# Fitting a minibinder to a helix with two charged ends

How do you grip a helix that is acidic at one end and basic at the other? That is the problem posed by this site on a peptidoglycan-associated protein from Gemmatimonadota. Between the charges lie small alanines, a leucine and a glutamine, with another leucine on a nearby strand. Any polar group a binder buries here must make up for the water it gives up.

The target sequence: MCTYAGLESIPASSPNCVAPPPPPPPPPPPPTCQYNPNILATDPACLAPVIANVDTTKITNPIYFDFDKSTIRPDAAATLDAKVPWLQANPGMRIRIEGNADERGSDEYNLALGQRRAASAKRYLVDHGIAADRFDLVSYGEERPVCTEHNEACWQQNRRDDFRIVTIGSDRIVIPPQE

The starting binder, a 68-residue helical miniprotein: GDDDDDDEADEIAAKDFAEWALEKIMNAKSREEAIKLIKKFLKVSKFFKGKEGRKFKKKLEKLLKLLQ

Predicted structure:
Amino acid sequence: MCTYAGLESIPASSPNCVAPPPPPPPPPPPPTCQYNPNILATDPACLAPVIANVDTTKITNPIYFDFDKSTIRPDAAATLDAKVPWLQANPGMRIRIEGNADERGSDEYNLALGQRRAASAKRYLVDHGIAADRFDLVSYGEERPVCTEHNEACWQQNRRDDFRIVTIGSDRIVIPPQE
Amino acid sequence: GDDDDDDEADEIAAKDFAEWALEKIMNAKSREEAIKLIKKFLKVSKFFKGKEGRKFKKKLEKLLKLLQ
């Protein structure tokens, strides 16, 4: 059946029959998690089954910076060095590096500083043999403090990069051999 | 090497920030929100001193002119 000039239905055989256009197709469903089909791929719990019973702290340990610096300190270098075997053993793993600043300075200054801190960590890992496309960078500037008191002990904790596993790329995390 | 390493890291930072920022602008819910983001990111761009920072600033200025 079709319509004429948007009015009542008329037979398809009528000389005035104008079929309405077909409706647009529905949007595709959002992707589900590879490891748990009951949740979305973007759900933070998606990785939980793969990382259960594996201590991932060497992958996720943060690094810290001096005031107004994005240079990698010797302690940060040691923490980053410890990540390298894990990243090598797990070539499908992708990491988001989240740069942060303490509250001092403008929001815009601290956004740029956080980005530089994340980039310094990425550069260090790339220089140690990890492909650059393994890392996504984000800066939160001063907006994600872990400590809110107005003193150096607190500000030191906020001058940091956090490391988040966003993709594992396999059914399991491979534990690298220890030295 | 501290100066050389900082320059390369700054270029990485600027390029990655620019990509993220331009995506945020393109996904803005309105013309006014896009203009607000561009003006904020112009202020951020001043803190990236290399080639990528200048390229980013230039692209933001062009976008602002088109939307105003």

Every structure and outcome here is computed, and none has been checked by experiment. Each mutant is made from the best binder so far, the incumbent, and compared with it.

## Alanine 13 to valine, phenylalanine 48 to tryptophan

Is this pair likely to improve, impair or maintain binding? It likely impairs it severely. Ala13, on the binder's first helix, rests against the target's Gln115 and Arg116, while Phe48, in the loop after the second helix, covers the target's Ala112 and Gln115. The mutant finds no reliable placement. Both replacements are bulkier, so crowding is plausible, though neither can be singled out.

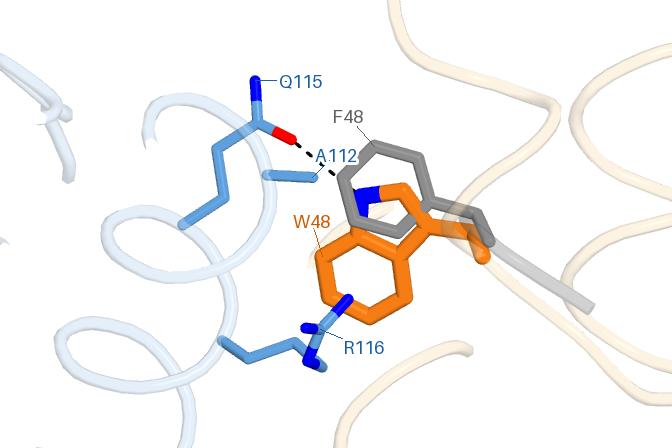
Phenylalanine 48 to tryptophan near Ala112, Gln115 and Arg116, with the old side chain gray, the new one orange and target residues blue. Here and below, any dashes link polar atoms that lie close in one sampled model; a bond that most other predictions lack is treated as absent in the text.

## Phenylalanine 47 to leucine

How does predicted binding shift, if at all? It shifts downward. Phe47, on the second helix, lies across the target's Glu108, Tyr109 and Ala112, with a backbone hydrogen bond to Arg116. Leucine keeps all but Glu108, and small gains elsewhere do not compensate. A broad ring probably covers this patch better than a branched chain.

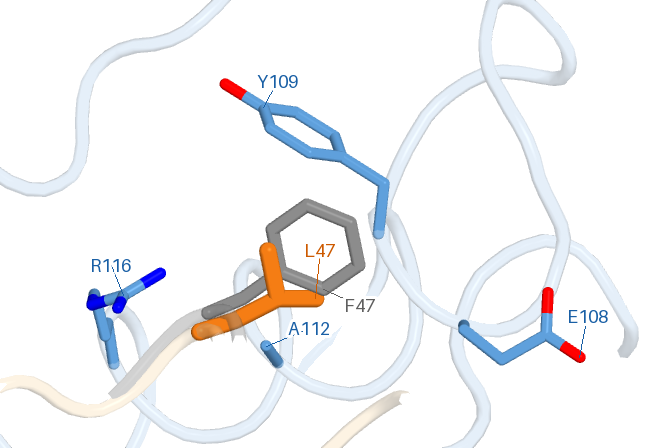
Phenylalanine 47 to leucine beside target Glu108, Tyr109, Ala112 and Arg116.

## Alanine 13 to arginine

Is this an upgrade? No, it is predicted to be a steep downgrade, with no dependable docking. A long, positive side chain replaces the methyl group that sat against the target's Gln115 and Arg116. It probably lacks room, and Arg116 may repel it too.

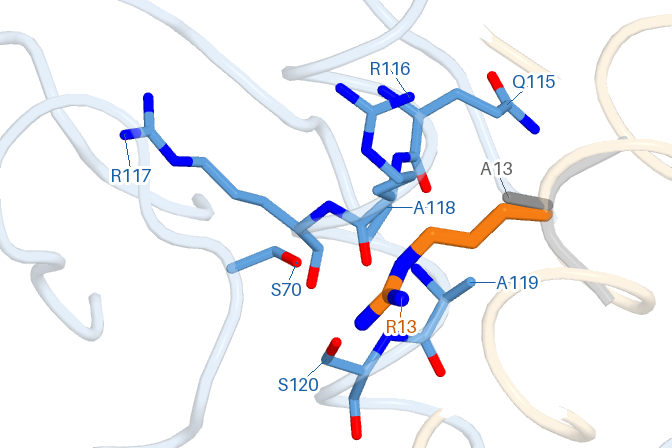
Alanine 13 to arginine, laid onto the earlier pose, near target Gln115, Arg116 and Ala119.

## Aspartate 16 to glutamate

Does the binder hold the target better? Yes, better, by prediction. Both acids at this first-helix position form a salt bridge with the target's Lys122 and touch Leu137. The binder's Ala13 also gains a backbone hydrogen bond to target Gln115. Perhaps the extra methylene lets the helix settle while keeping the charges paired. This mutant becomes the incumbent.

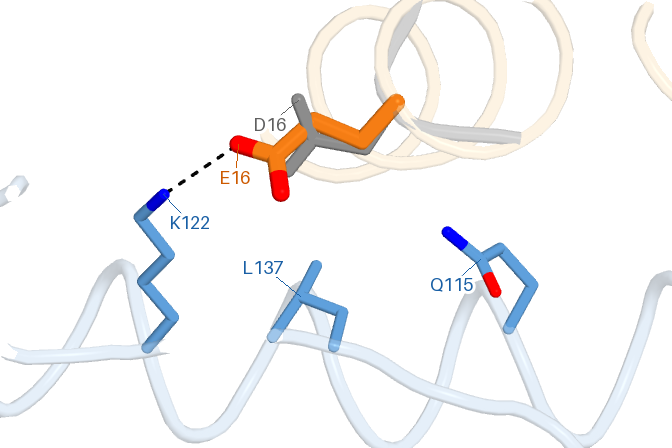
Aspartate 16 to glutamate, with the old binder laid onto the new pose, near target Gln115, Lys122 and Leu137.

## Phenylalanine 47 to tyrosine

What is the binding outcome? Predicted binding is essentially unchanged. The pose shifts, but tyrosine keeps the contacts with target Glu108, Tyr109 and Arg116 and picks up Ala112. The ring seems to do the work, with no evident benefit from the hydroxyl. Phe47 stays.

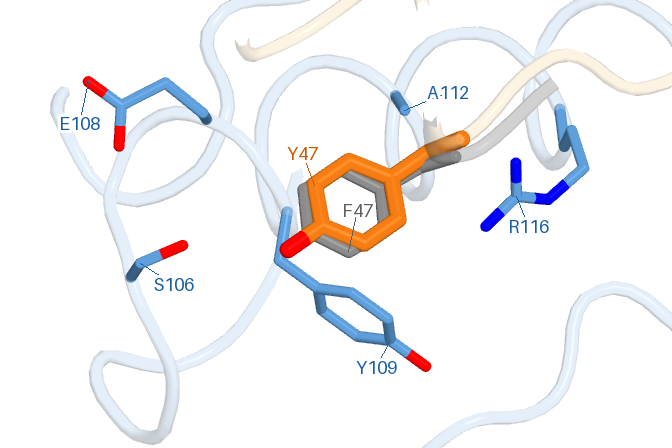
Phenylalanine 47 to tyrosine among target Glu108, Tyr109, Ala112 and Arg116.

## Lysine 43 to histidine

Does predicted binding drop? No, it holds steady. Lys43, on the second helix, leans on the target's Glu108 without a salt bridge, and histidine does likewise, so a full positive charge seems unnecessary. A backbone hydrogen bond from binder Asp5 to target Arg123 disappears at no apparent cost. The incumbent stands.

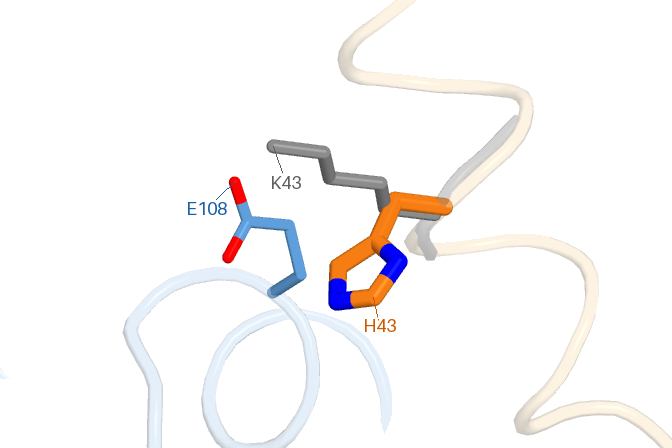
Lysine 43 to histidine next to target Glu108.

## Glutamine 68 to methionine

Would this help, hurt or maintain binding? It likely maintains it. Neither side chain at the binder's last position makes lasting contact with the target, so the added hydrophobicity has nothing to grip. The mutation is not kept.

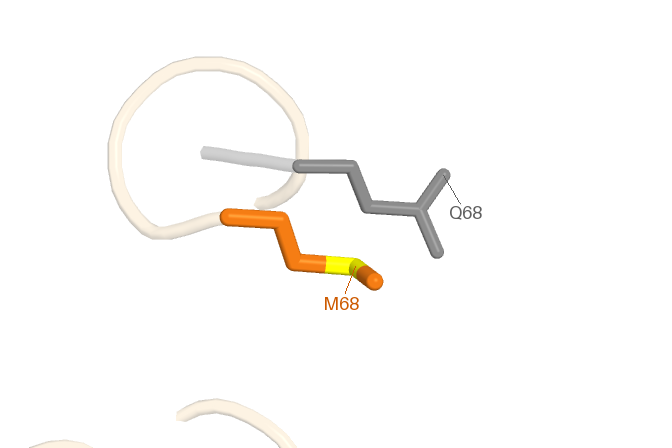
Glutamine 68 to methionine, with no target residue close enough to draw.

## Methionine 26 to lysine, isoleucine 38 to valine

Which way does binding move, if at all? In the prediction, it hardly moves. These positions, on the first and second helices respectively, have no consistent target contact before or after, which probably explains the indifference. Neither mutation is carried forward.

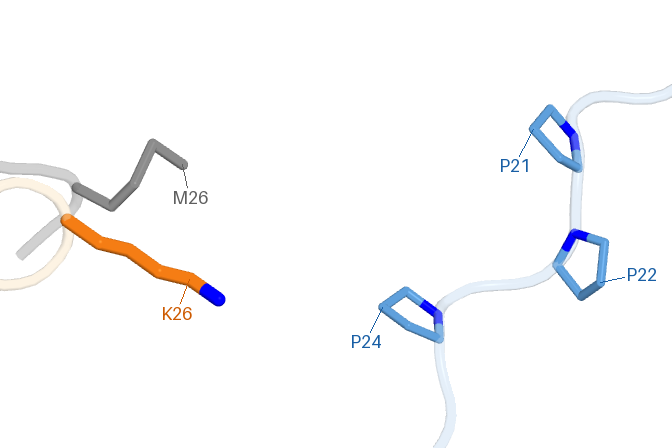
Methionine 26 to lysine, with target Pro21, Pro22 and Pro24.

## Valine 44 to phenylalanine, phenylalanine 47 to tyrosine

Is the combination an upgrade? No, it is a major predicted downgrade, and the complex loses any convincing arrangement. Val44, on the second helix, nestles among the target's Glu108, Leu111 and Ala112. Since Tyr47 alone is tolerated, suspicion falls on Phe44, whose ring may not fit there, especially beside another aromatic.

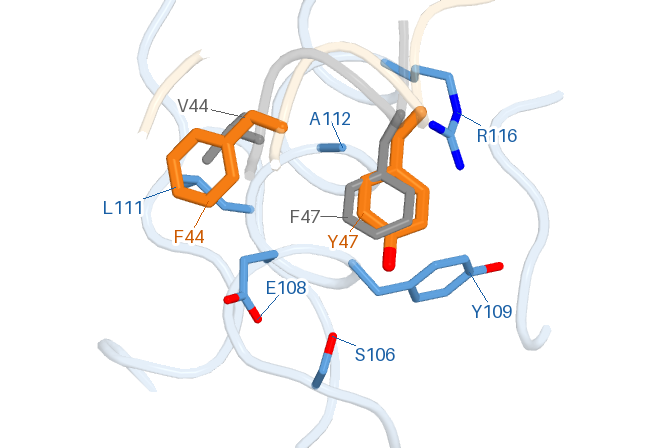
Valine 44 to phenylalanine and phenylalanine 47 to tyrosine near target Glu108, Tyr109, Leu111 and Ala112.

## Glutamate 16 to aspartate, phenylalanine 17 to histidine

Does this mutant bind better? No, it is predicted to bind far worse, with no trustworthy pose. In the incumbent, Glu16 pairs with the target's Lys122 and Phe17 lies against Gln115. Returning to aspartate undoes an earlier gain, but the starting binder docks with Asp16. The smaller, more polar ring at 17 therefore probably adds to the damage.

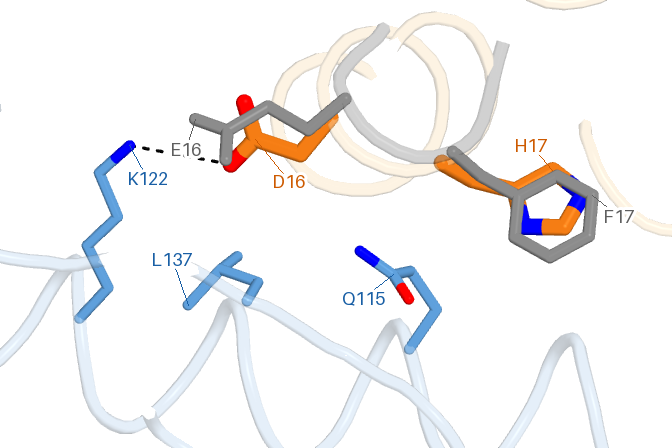
Glutamate 16 to aspartate and phenylalanine 17 to histidine near target Gln115, Lys122 and Leu137.

## Glutamate 8 to glutamine, valine 44 to arginine

How does binding fare? It is badly impaired in the model, which cannot place the binder with confidence. Glutamine removes the charge behind the first helix's salt bridge to target Arg123. Arginine puts a large, charged group where valine meets the target's Leu111 and Ala112. Either could be responsible.

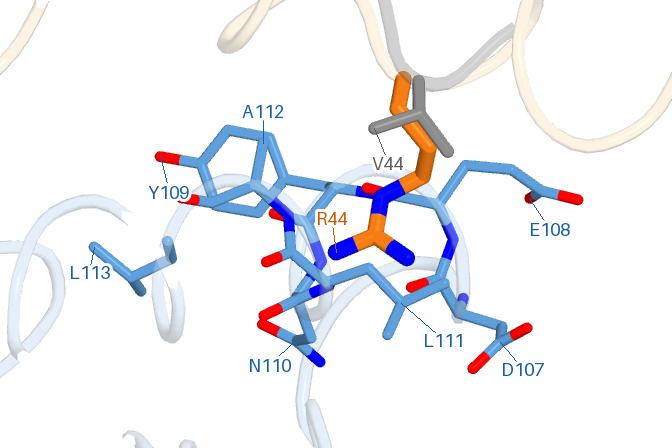
Valine 44 to arginine, laid onto the earlier pose, near target Glu108, Leu111 and Ala112.

## Lysine 43 to tyrosine, leucine 66 to phenylalanine

Does binding fall? No, it is expected to stay level. Tyrosine takes over lysine's contact with target Glu108, while position 66, on the third helix, remains off the interface. As the pose shifts, a salt bridge from binder Asp6 to target Arg123 replaces Asp5's hydrogen bond, and binder Phe17 reaches target Leu111. With no net gain, the incumbent stays.

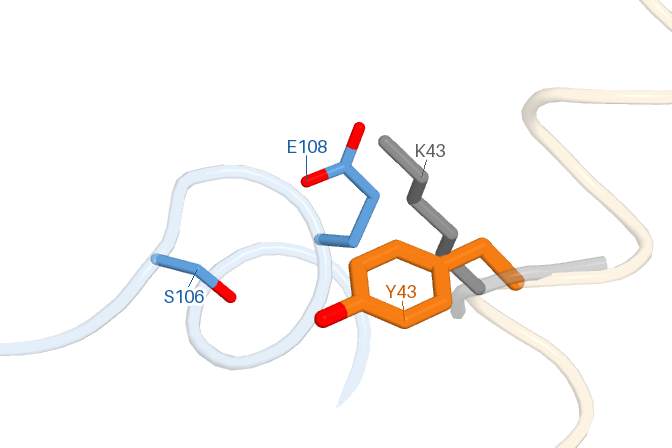
Lysine 43 to tyrosine near target Ser106 and Glu108.

## Aspartate 10 to tryptophan

Should we expect stronger, weaker or similar binding? Likely similar. Asp10, on the first helix, forms a salt bridge with target Arg116 in the starting design but merely rests against it in the incumbent. Tryptophan does that too, in a shifted pose where binder Asp6 again replaces Asp5 at target Arg123. The position seems to have room to spare, and Asp10 is retained.

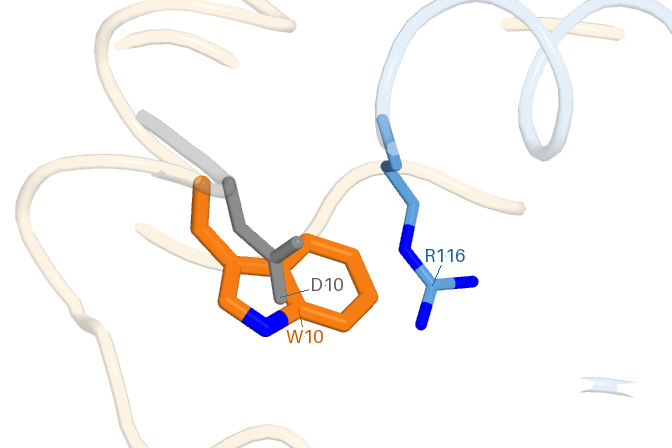
Aspartate 10 to tryptophan beside target Arg116.

## Glutamate 16 to threonine, glycine 53 to lysine

Where does predicted binding go? It shifts upward. Threonine gives up the salt bridge to target Lys122, keeps Leu137 and hydrogen-bonds to Gln115. Binder Phe17 now reaches target Leu111, and Phe48 reaches Arg116, although the backbone hydrogen bonds from binder Asp5 and Ala13 are lost.

A compact, neutral side chain may let the surfaces close up. Lys53 makes no lasting target contact, but it could steady the third helix, since lysine favors helices more than glycine does. The credit cannot be divided, and both mutations enter the new incumbent.

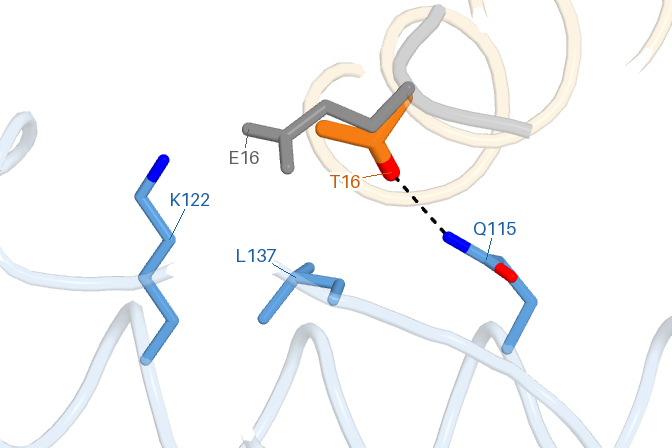
Glutamate 16 to threonine near target Gln115, Lys122 and Leu137.

## Alanine 9 to valine

Is valine an upgrade? No, more of a predicted sidegrade. On the first helix, Ala9 touches the target's Arg123, whereas valine meets Arg116, Ala119 and Ser120. Meanwhile, the binder's Phe17 and Phe48 lose their newly gained contacts, so the changes may cancel. Ala9 stays.

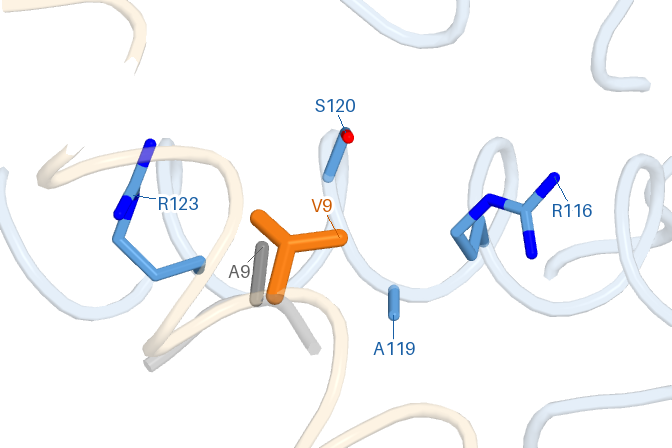
Alanine 9 to valine, with the old binder laid onto the new pose, near target Arg116, Ala119, Ser120 and Arg123.

## Threonine 16 to aspartate

Does the binder do better with aspartate? No, it is predicted to bind much worse. The salt bridge to target Lys122 returns and the Leu137 contact remains, but the hydrogen bond to Gln115 goes, as does binder Phe48's contact with target Arg116.

Because Lys53 is present in both designs, this isolates threonine's advantage over aspartate. A short carboxylate beside a leucine may cost more to strip of water than its salt bridge repays, a penalty that glutamate's reach could soften. Thr16 stays.

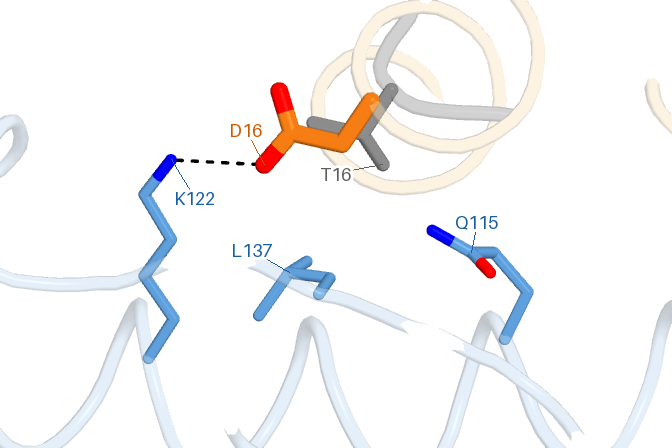
Threonine 16 to aspartate near target Gln115, Lys122 and Leu137.

## Lysine 43 to glutamine

What happens to binding? It is computed to be about the same. Glutamine rests on target Glu108 just as lysine does, further suggesting that charge matters little at this position. The incumbent keeps its lysine.

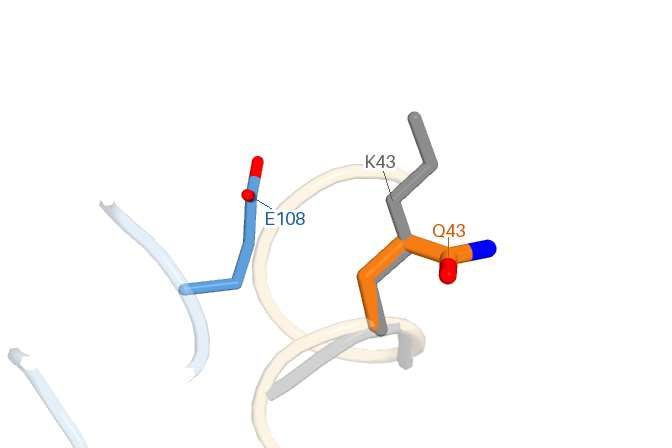
Lysine 43 to glutamine next to target Glu108.

## Leucine 42 to isoleucine, phenylalanine 47 to tyrosine

Does binding decline? No, the prediction holds steady. Position 42, on the second helix, has no regular target contact with either residue. Tyr47 lets go of target Ala112 but preserves the contacts with Glu108, Tyr109 and Arg116, again standing in for phenylalanine. Neither mutation is kept.

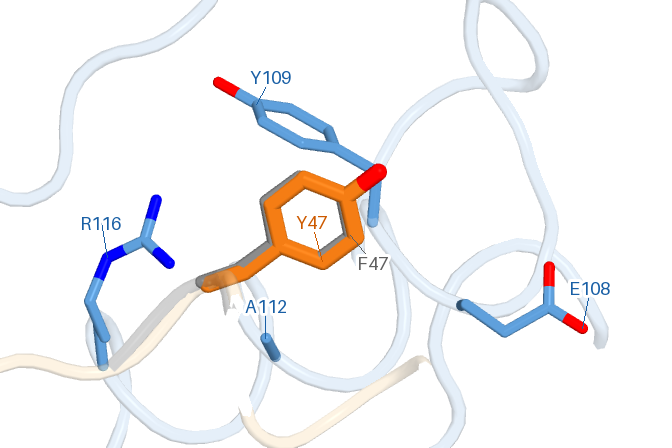
Phenylalanine 47 to tyrosine among target Glu108, Tyr109, Ala112 and Arg116.

## What this target wants

The best design carries two changes from the start, aspartate 16 to threonine and glycine 53 to lysine. Its modelled interface is confident, and its predicted binding is far better than the original's.

The final sequence: GDDDDDDEADEIAAKTFAEWALEKIMNAKSREEAIKLIKKFLKVSKFFKGKEKRKFKKKLEKLLKLLQ

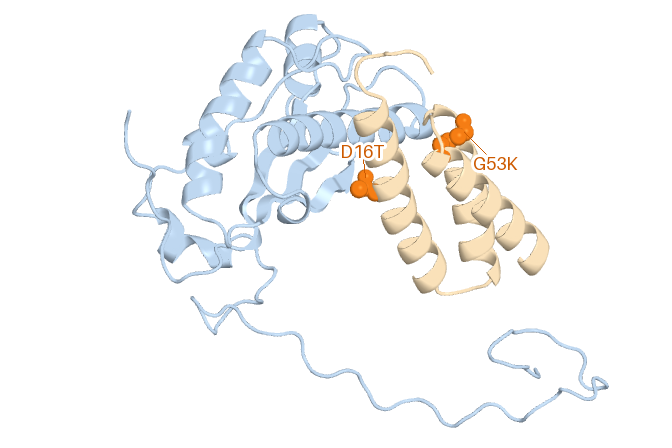
The final complex, with the target pale blue, the binder pale orange and side chains that differ from the start shown as orange spheres.

Along the binder's first helix, the predictions favor Glu8, Ala9 and Ile12 against the target's Arg123, with Ile12 also covering Ala119. They favor a small residue at 13, against target Gln115 and Arg116, and threonine at 16, hydrogen-bonding to Gln115 and touching Leu137. Next door, Phe17 covers target Leu111 and Gln115.

From the second helix and its loop, the favored design pairs Lys40 with target Asp107, fits a compact Val44 against Glu108 and Ala112, and lays Phe47 and Phe48 over the surface from Glu108 to Arg116. Position 47 prefers an aromatic ring, either phenylalanine or tyrosine, while 9, 10 and 43 tolerate the substitutions tried.

The predictions argue against arginine at 13, leucine at 47 and aspartate at 16, despite its salt bridge. Extra bulk at 44 or 48 and histidine at 17 also look risky, though those appear only in double mutants. Overall, close fit around the target's Ala112, Gln115 and Arg116 seems to count for more than pairing every available charge.